# A helical minibinder against a plant glucosidase

The target was a glucan endo-1,3-beta-D-glucosidase from Lamiales: MKKTNLSLFIFCCLLGVVYAYDTNSKLDGRKAFHTWCIVKPDVPVDKLQGFINYACGIVNCAAIQVGGACFYPNTITSHASYALDLVYASRSTCNPEIGTTIGVDPSYGNCKYP

The starting binder had 78 residues: PPPPSPEDLEFLRRYAEEWARTLERFQRSDDEEEAAGEPGGDAKKEREQKKEQRKAMAPLLARLLEKALRILEEAAAQ

Predicted complex (target, then binder):
């Protein structure tokens, strides 16, 4: 199995995205649509852990605890990503130092991002 | 499900582009670390933490990219 299969798939899809994206679009009257907050890829682990500690003091983190629907994968990154969205859903803030907004539902399995 | 608006498609293209570049960067970092050999001291600890973050982040980005590409392909087929 080649570890570059993902790169070939991405390359083909980038060509399609560039083709569709080449059209200059005017978005002056954009409508509100559902967005989520997810973790950025390059955030130091200590900042992510600090955010989890903060978030779980103000929102319900049962889902990222053992037995919760979002516990797996059991990584600080995955848990921080879900906690970011919990705060975003309740406070309307996505901390730009550690998170970014997206317009695709990041939910998986039984783990539902609000 | 309701079809995506032109605004949704614009944001989706931008997201897909960023996610694909990030995944390619992750692959490049993995290849460079495989070729470069073991760093020492504090550099080893930081490299291991970043590698674990890439392992944790890559499945999320890949899942999001797959969802985005499916939506874009369906829209282009109309």
């Amino acid at each position: 199995m080649k570890k570059t299969n993902l790169s070939l798939f991405i390359f083909c899809c980038l060509l399609g995205v560039v083709y569709a994206y080449d059209t200059n679009s005017k978005l002056d009257g954009r409508k509100a649509f559902h967005t989520w907050c997810i973790v950025k890829p390059d955030v130091p682990v200590d900042k992510l852990q600090g955010f989890i500690n903060y978030a779980c003091g103000i929102v319900n983190c049962a889902a990222i605890q053992v037995g919760g629907a979002c516990f797996y994968p059991n990584t600080i990154t995955s848990h921080a990503s879900y906690a970011l969205d919990l705060v975003y859903a309740s406070r309307s803030t996505c901390n730009p130092e550690i998170g970014t907004t997206i317009g695709v539902d990041p939910s998986y399995g039984n783990c539902k991002y609000p | 499900p309701p079809p995506p608006s032109p605004e949704d498609l614009e944001f989706l293209r931008r997201y897909a582009e960023e996610w694909a570049r990030t995944l390619e960067r992750f692959q490049r970092s993995d290849d460079e670390e495989e070729a470069a050999g073991e760093p020492g001291g504090d550099a080893k600890k930081e490299r291991e933490q970043k590698k674990e973050q890439r392992k944790a982040m890559a499945p999320l980005l890949a899942r999001l990219l797959e969802k985005a590409l499916r939506i874009l392909e369906e829209a282009a087929a109309q």

The site included the target's T101–I102 strand and the following loop, G103 to Y108, alongside the stretch from I38 to V45. Further contacts involved F33, T75, T77 and the target's N-terminal segment. The binder addressed this surface with two helices.

All structures and binding effects here were computed, not measured, and may be mistaken. Each variant was compared with its parent sequence, the best design up to that point.

## The middle of helix 1 and its neighbours

The net result of A20E was improved predicted binding. The binder's A20 had rested against target I10, whereas glutamate found no lasting partner. The binder shifted, and its F11 left target F33. These losses did not explain the gain, but A20E was carried forward.

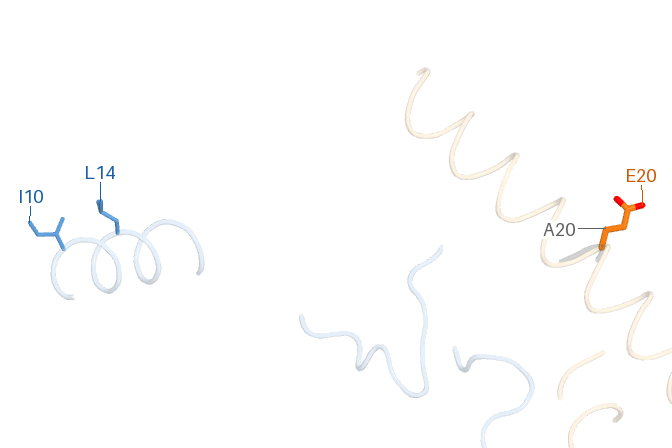
A20E near target I10 and L14, with the old side chain gray, the new one orange and target residues blue. These views use one predicted model apiece and draw its polar contacts as dashes; a bond that most other predictions lack is treated as absent in the text.

For the P2S/L12Y/L64R variant, predicted affinity fell sharply, and no reliable complex could be modelled. In the parent, binder P2 had touched target F33, L12 had met V104, and L64 had nestled among I102, V104 and P106. Arginine's charge probably suited that nonpolar patch poorly, although its effect was not separated from the other substitutions.

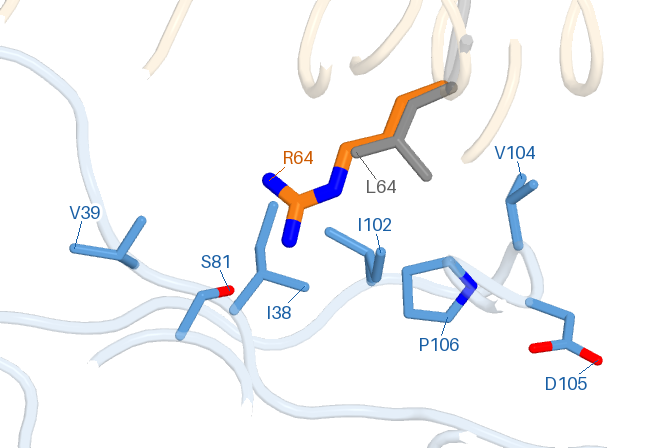
L64R, overlaid on the parent's pose, near target I102, V104 and P106.

With D8W/Y15I/L60N, the modelled association deteriorated greatly, leaving the binder's placement uncertain. Binder D8 had only grazed target F33, as had L60 the surface around I38 and P106. Y15, however, had lain against target I102 and hydrogen-bonded to the T101 backbone. An isoleucine side chain cannot form that bond, which was one possible cause among the three changes.

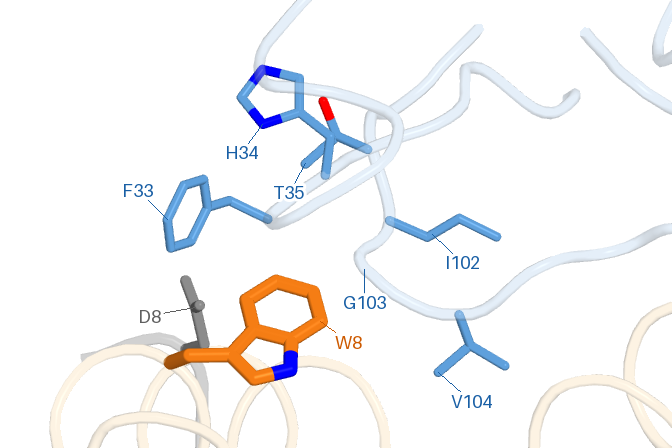
D8W, overlaid on the parent's pose, near target F33, T35 and G103.

Y15N brought a large improvement in predicted binding. Asparagine kept the contact with target I102 but hydrogen-bonded to the backbone of G103 instead of T101. The binder repositioned, bringing its F11 against target F33, I102 and G103. The shorter side chain plausibly let the helix settle while still satisfying an exposed backbone group. The parent sequence now carried A20E/Y15N.

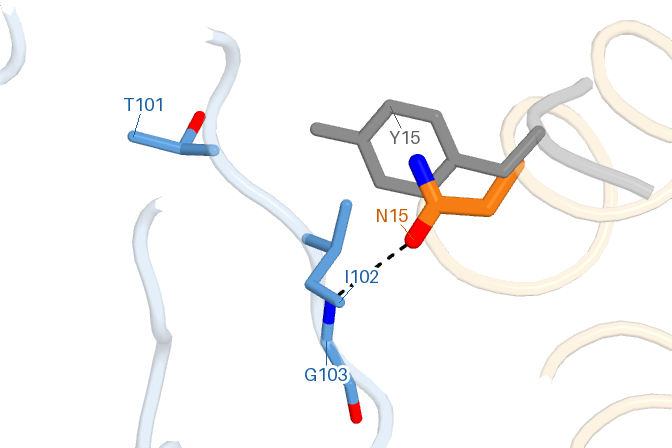
Y15N beside target T101, I102 and G103.

## Helix 2 near target V45 and T77

For the Q49I variant, computed affinity held steady. Glutamine and isoleucine both leaned on target V45, so the more hydrophobic side chain reached nothing new. The parent was retained.

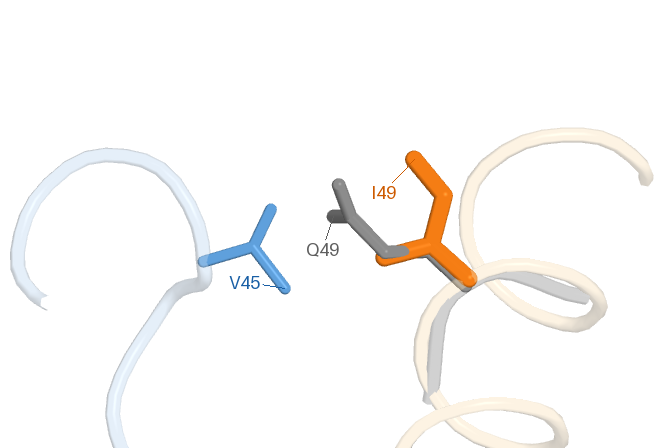
Q49I beside target V45.

With A56Q, the predicted association seemed to hold. Glutamine preserved alanine's contacts with target T75 and T77 and added a hydrogen bond to T77. Such a bond may merely repay the cost of taking polar groups out of water, and the substitution was not kept.

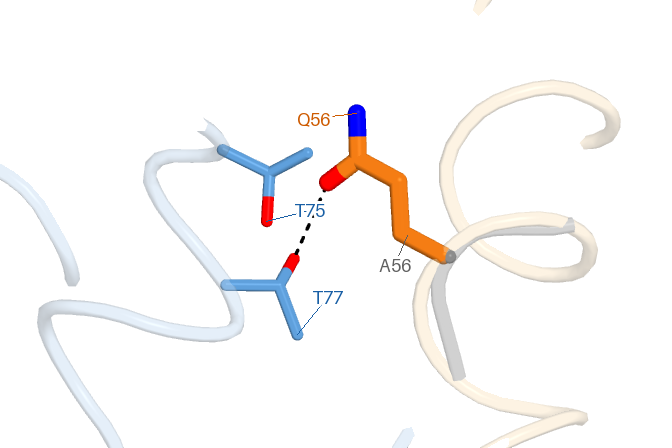
A56Q near target T75 and T77, with the parent overlaid on the variant's pose.

L60I left predicted binding essentially unaffected. Leucine had brushed target I38, S81 and P106, and isoleucine brushed T77 and S78 instead. One marginal contact apparently replaced another, and the parent stayed unchanged.

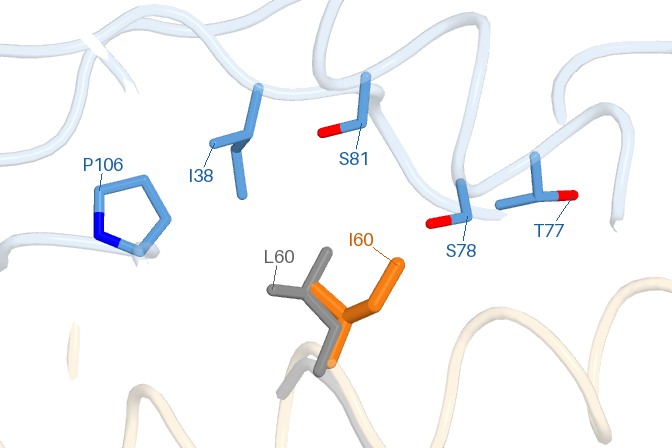
L60I among target I38, T77, S78, S81 and P106.

The modelled affinity of the Q49W variant was about that of the parent. Tryptophan reached target L48 as well as V45, and the binder moved. Its Q53 gained a hydrogen bond to the target's D42 backbone but left V45, while its P2 left target A32 and its K67 lost a bond to the S107 backbone. Gains and losses may have cancelled, and Q49 stayed.

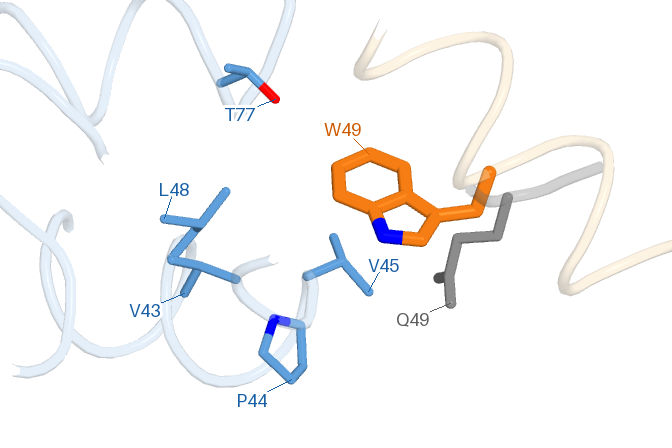
Q49W near target V43, V45 and L48.

## Helix 1 near target F33 and G103

With N15L, the predicted association weakened severely, and no dependable bound arrangement emerged. Leucine is close to asparagine in size, but its side chain cannot hydrogen-bond to the target's G103 backbone. This single substitution suggested that nonpolar contact with I102 was insufficient here, and N15 was retained.

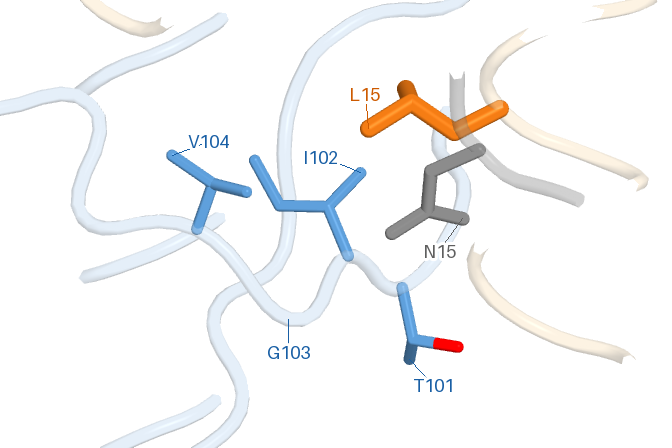
N15L, overlaid on the parent's pose, beside target T101 to V104.

F11Y made little difference to predicted binding. Tyrosine kept the ring's contacts with target F33, I102 and G103 and added T35. It also hydrogen-bonded to the T101 side chain and the backbones of T101 and I102, while binder P2 lost target A32. Desolvating the hydroxyl may have offset the new bonds, and phenylalanine stayed.

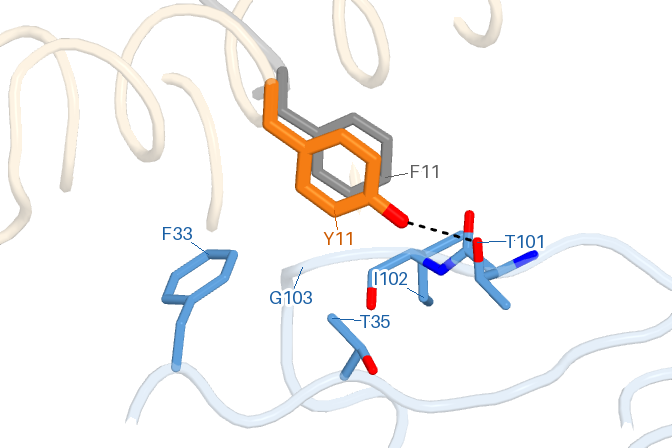
F11Y among target F33, T35, T101, I102 and G103.

For the D8E/F11I/A56V variant, computed affinity declined. Binder E8 still met target F33, and V56 still met T75 and T77, but I11 reached only F33, giving up I102 and G103. Binder P2 and K67 also lost their links to target A32 and S107, as they had without penalty in Q49W. Removal of the aromatic ring was therefore the likeliest cause, though it was not tested alone.

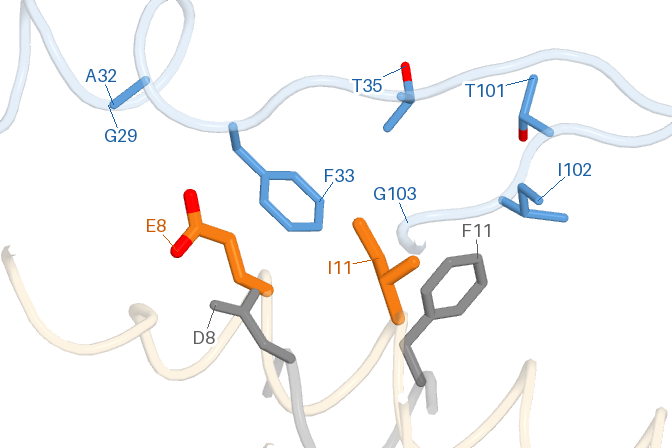
F11I and D8E near target F33, I102 and G103.

## Both helices, from target P41 to Y108

With M57L, the modelled association appeared unchanged. Methionine had lain against target V39 and P41; leucine kept P41 and exchanged V39 for T77, while binder K67 lost its bond to the S107 backbone. Either hydrophobic side chain seemed adequate, and M57 stayed.

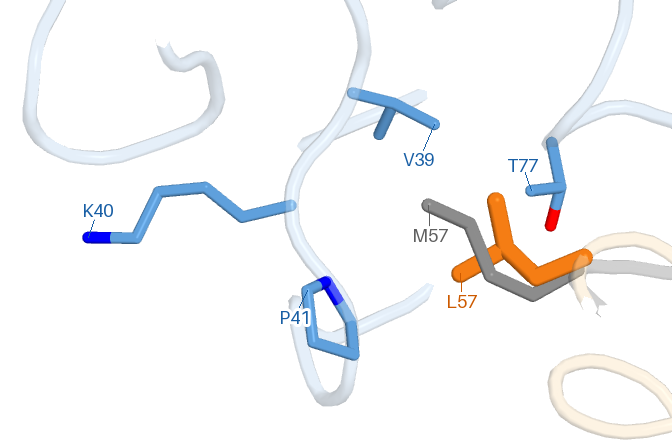
M57L among target V39, K40, P41 and T77.

The outcome of D8L/L12I/L60I was better predicted binding. Binder L8 added target G103 to its F33 contact, and I12 added V104 to G103, while I60 only skimmed T77 and S78. Binder F11 gained target T35, and P2 lost A32. Since L60I alone had been neutral, broader nonpolar coverage from positions 8 and 12 probably accounted for the gain. All three substitutions entered the parent sequence.

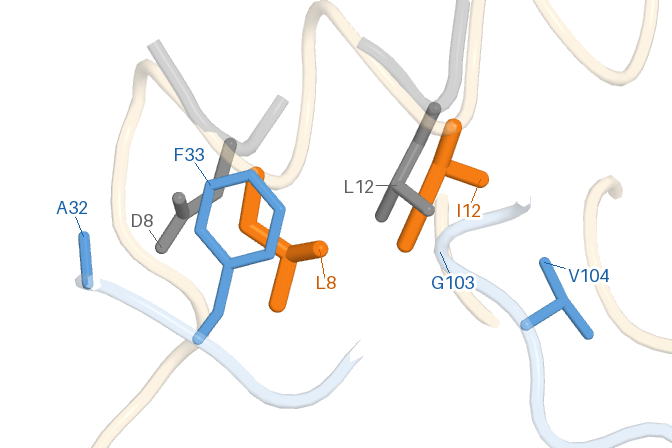
L12I and D8L near target A32, F33, G103 and V104.

For the F26S/M57E/L64N variant, predicted affinity dropped steeply, and the binder could not be placed with confidence. Its F26 had covered target P41, M57 had spanned V39 to P41 and T77, and L64 had met I102, V104 and P106. Polar replacements presumably dismantled this hydrophobic packing, although their individual shares were unknown.

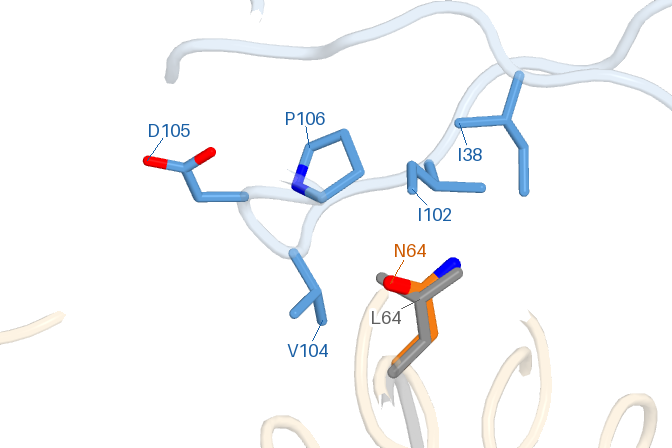
L64N, overlaid on the parent's pose, near target I102, V104 and P106.

With I12V, the computed association stayed much the same. Valine, one carbon smaller, kept target V104 and lost G103, suggesting that the latter contact was dispensable at this position. The parent kept I12.

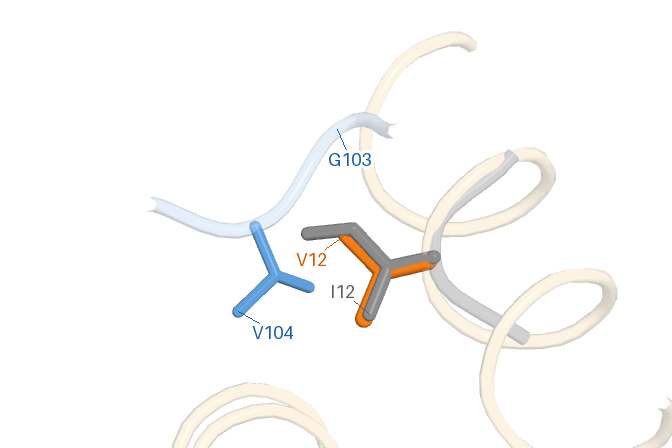
I12V beside target G103 and V104.

R63E had no clear effect on predicted binding. Arginine had rested on target Y108, whereas glutamate made no persistent contact. Tolerance of a charge reversal implied that this contact contributed little, and the substitution was not adopted.

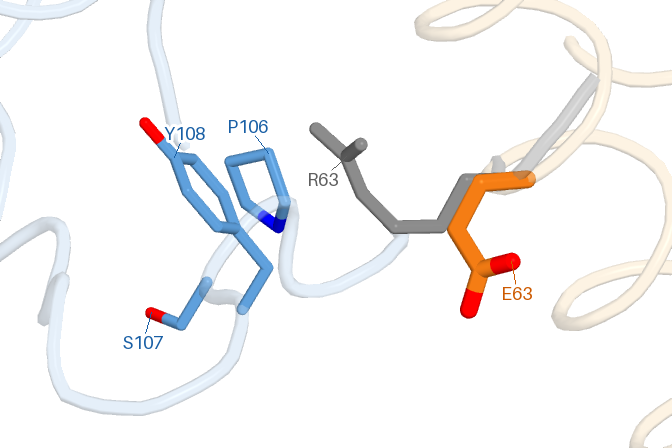
R63E near target P106, S107 and Y108.

## The assembled interface

The best design carried D8L/L12I/Y15N/A20E/L60I and was predicted to bind far better than the starting binder: PPPPSPELLEFIRRNAEEWERTLERFQRSDDEEEAAGEPGGDAKKEREQKKEQRKAMAPILARLLEKALRILEEAAAQ

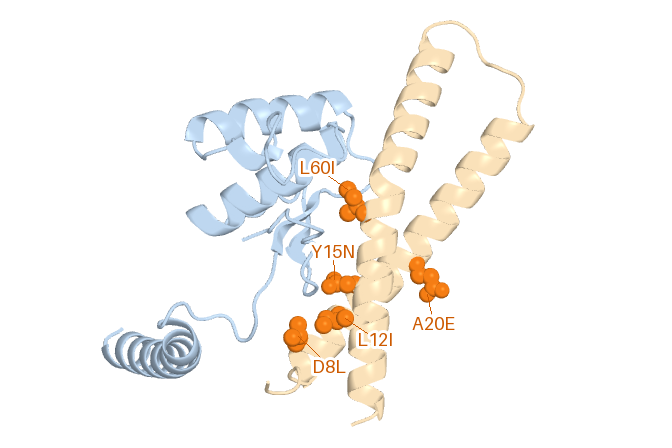
The final complex, with the target pale blue, the binder pale orange and side chains that differ from the start as orange spheres.

The predictions favored a binder that surrounded target I102, G103 and V104 with nonpolar side chains and one well-placed polar residue. That residue, binder N15, bonded to the G103 backbone and far outperformed both tyrosine and leucine. Around it, the preferred designs had an aromatic ring at binder position 11, aliphatic residues at 8 and 12, and leucine at 64. A second patch, at target P41, was covered by binder F26 and by methionine or leucine at 57. The case for these hydrophobic positions rested largely on combined substitutions.

Glutamate was favored over alanine at binder position 20, for no evident structural reason. Binder W19 also lay against target I102 and V104, and R25 formed a salt bridge with target D42, but neither was varied. Binder positions 49, 56, 60 and 63 tolerated the single substitutions tried, and extra hydrogen bonds did not by themselves improve predicted binding. The predictions argued against a purely nonpolar side chain at 15 and, less directly, against removing the ring at 11 or placing polar or charged residues at 26, 57 and 64.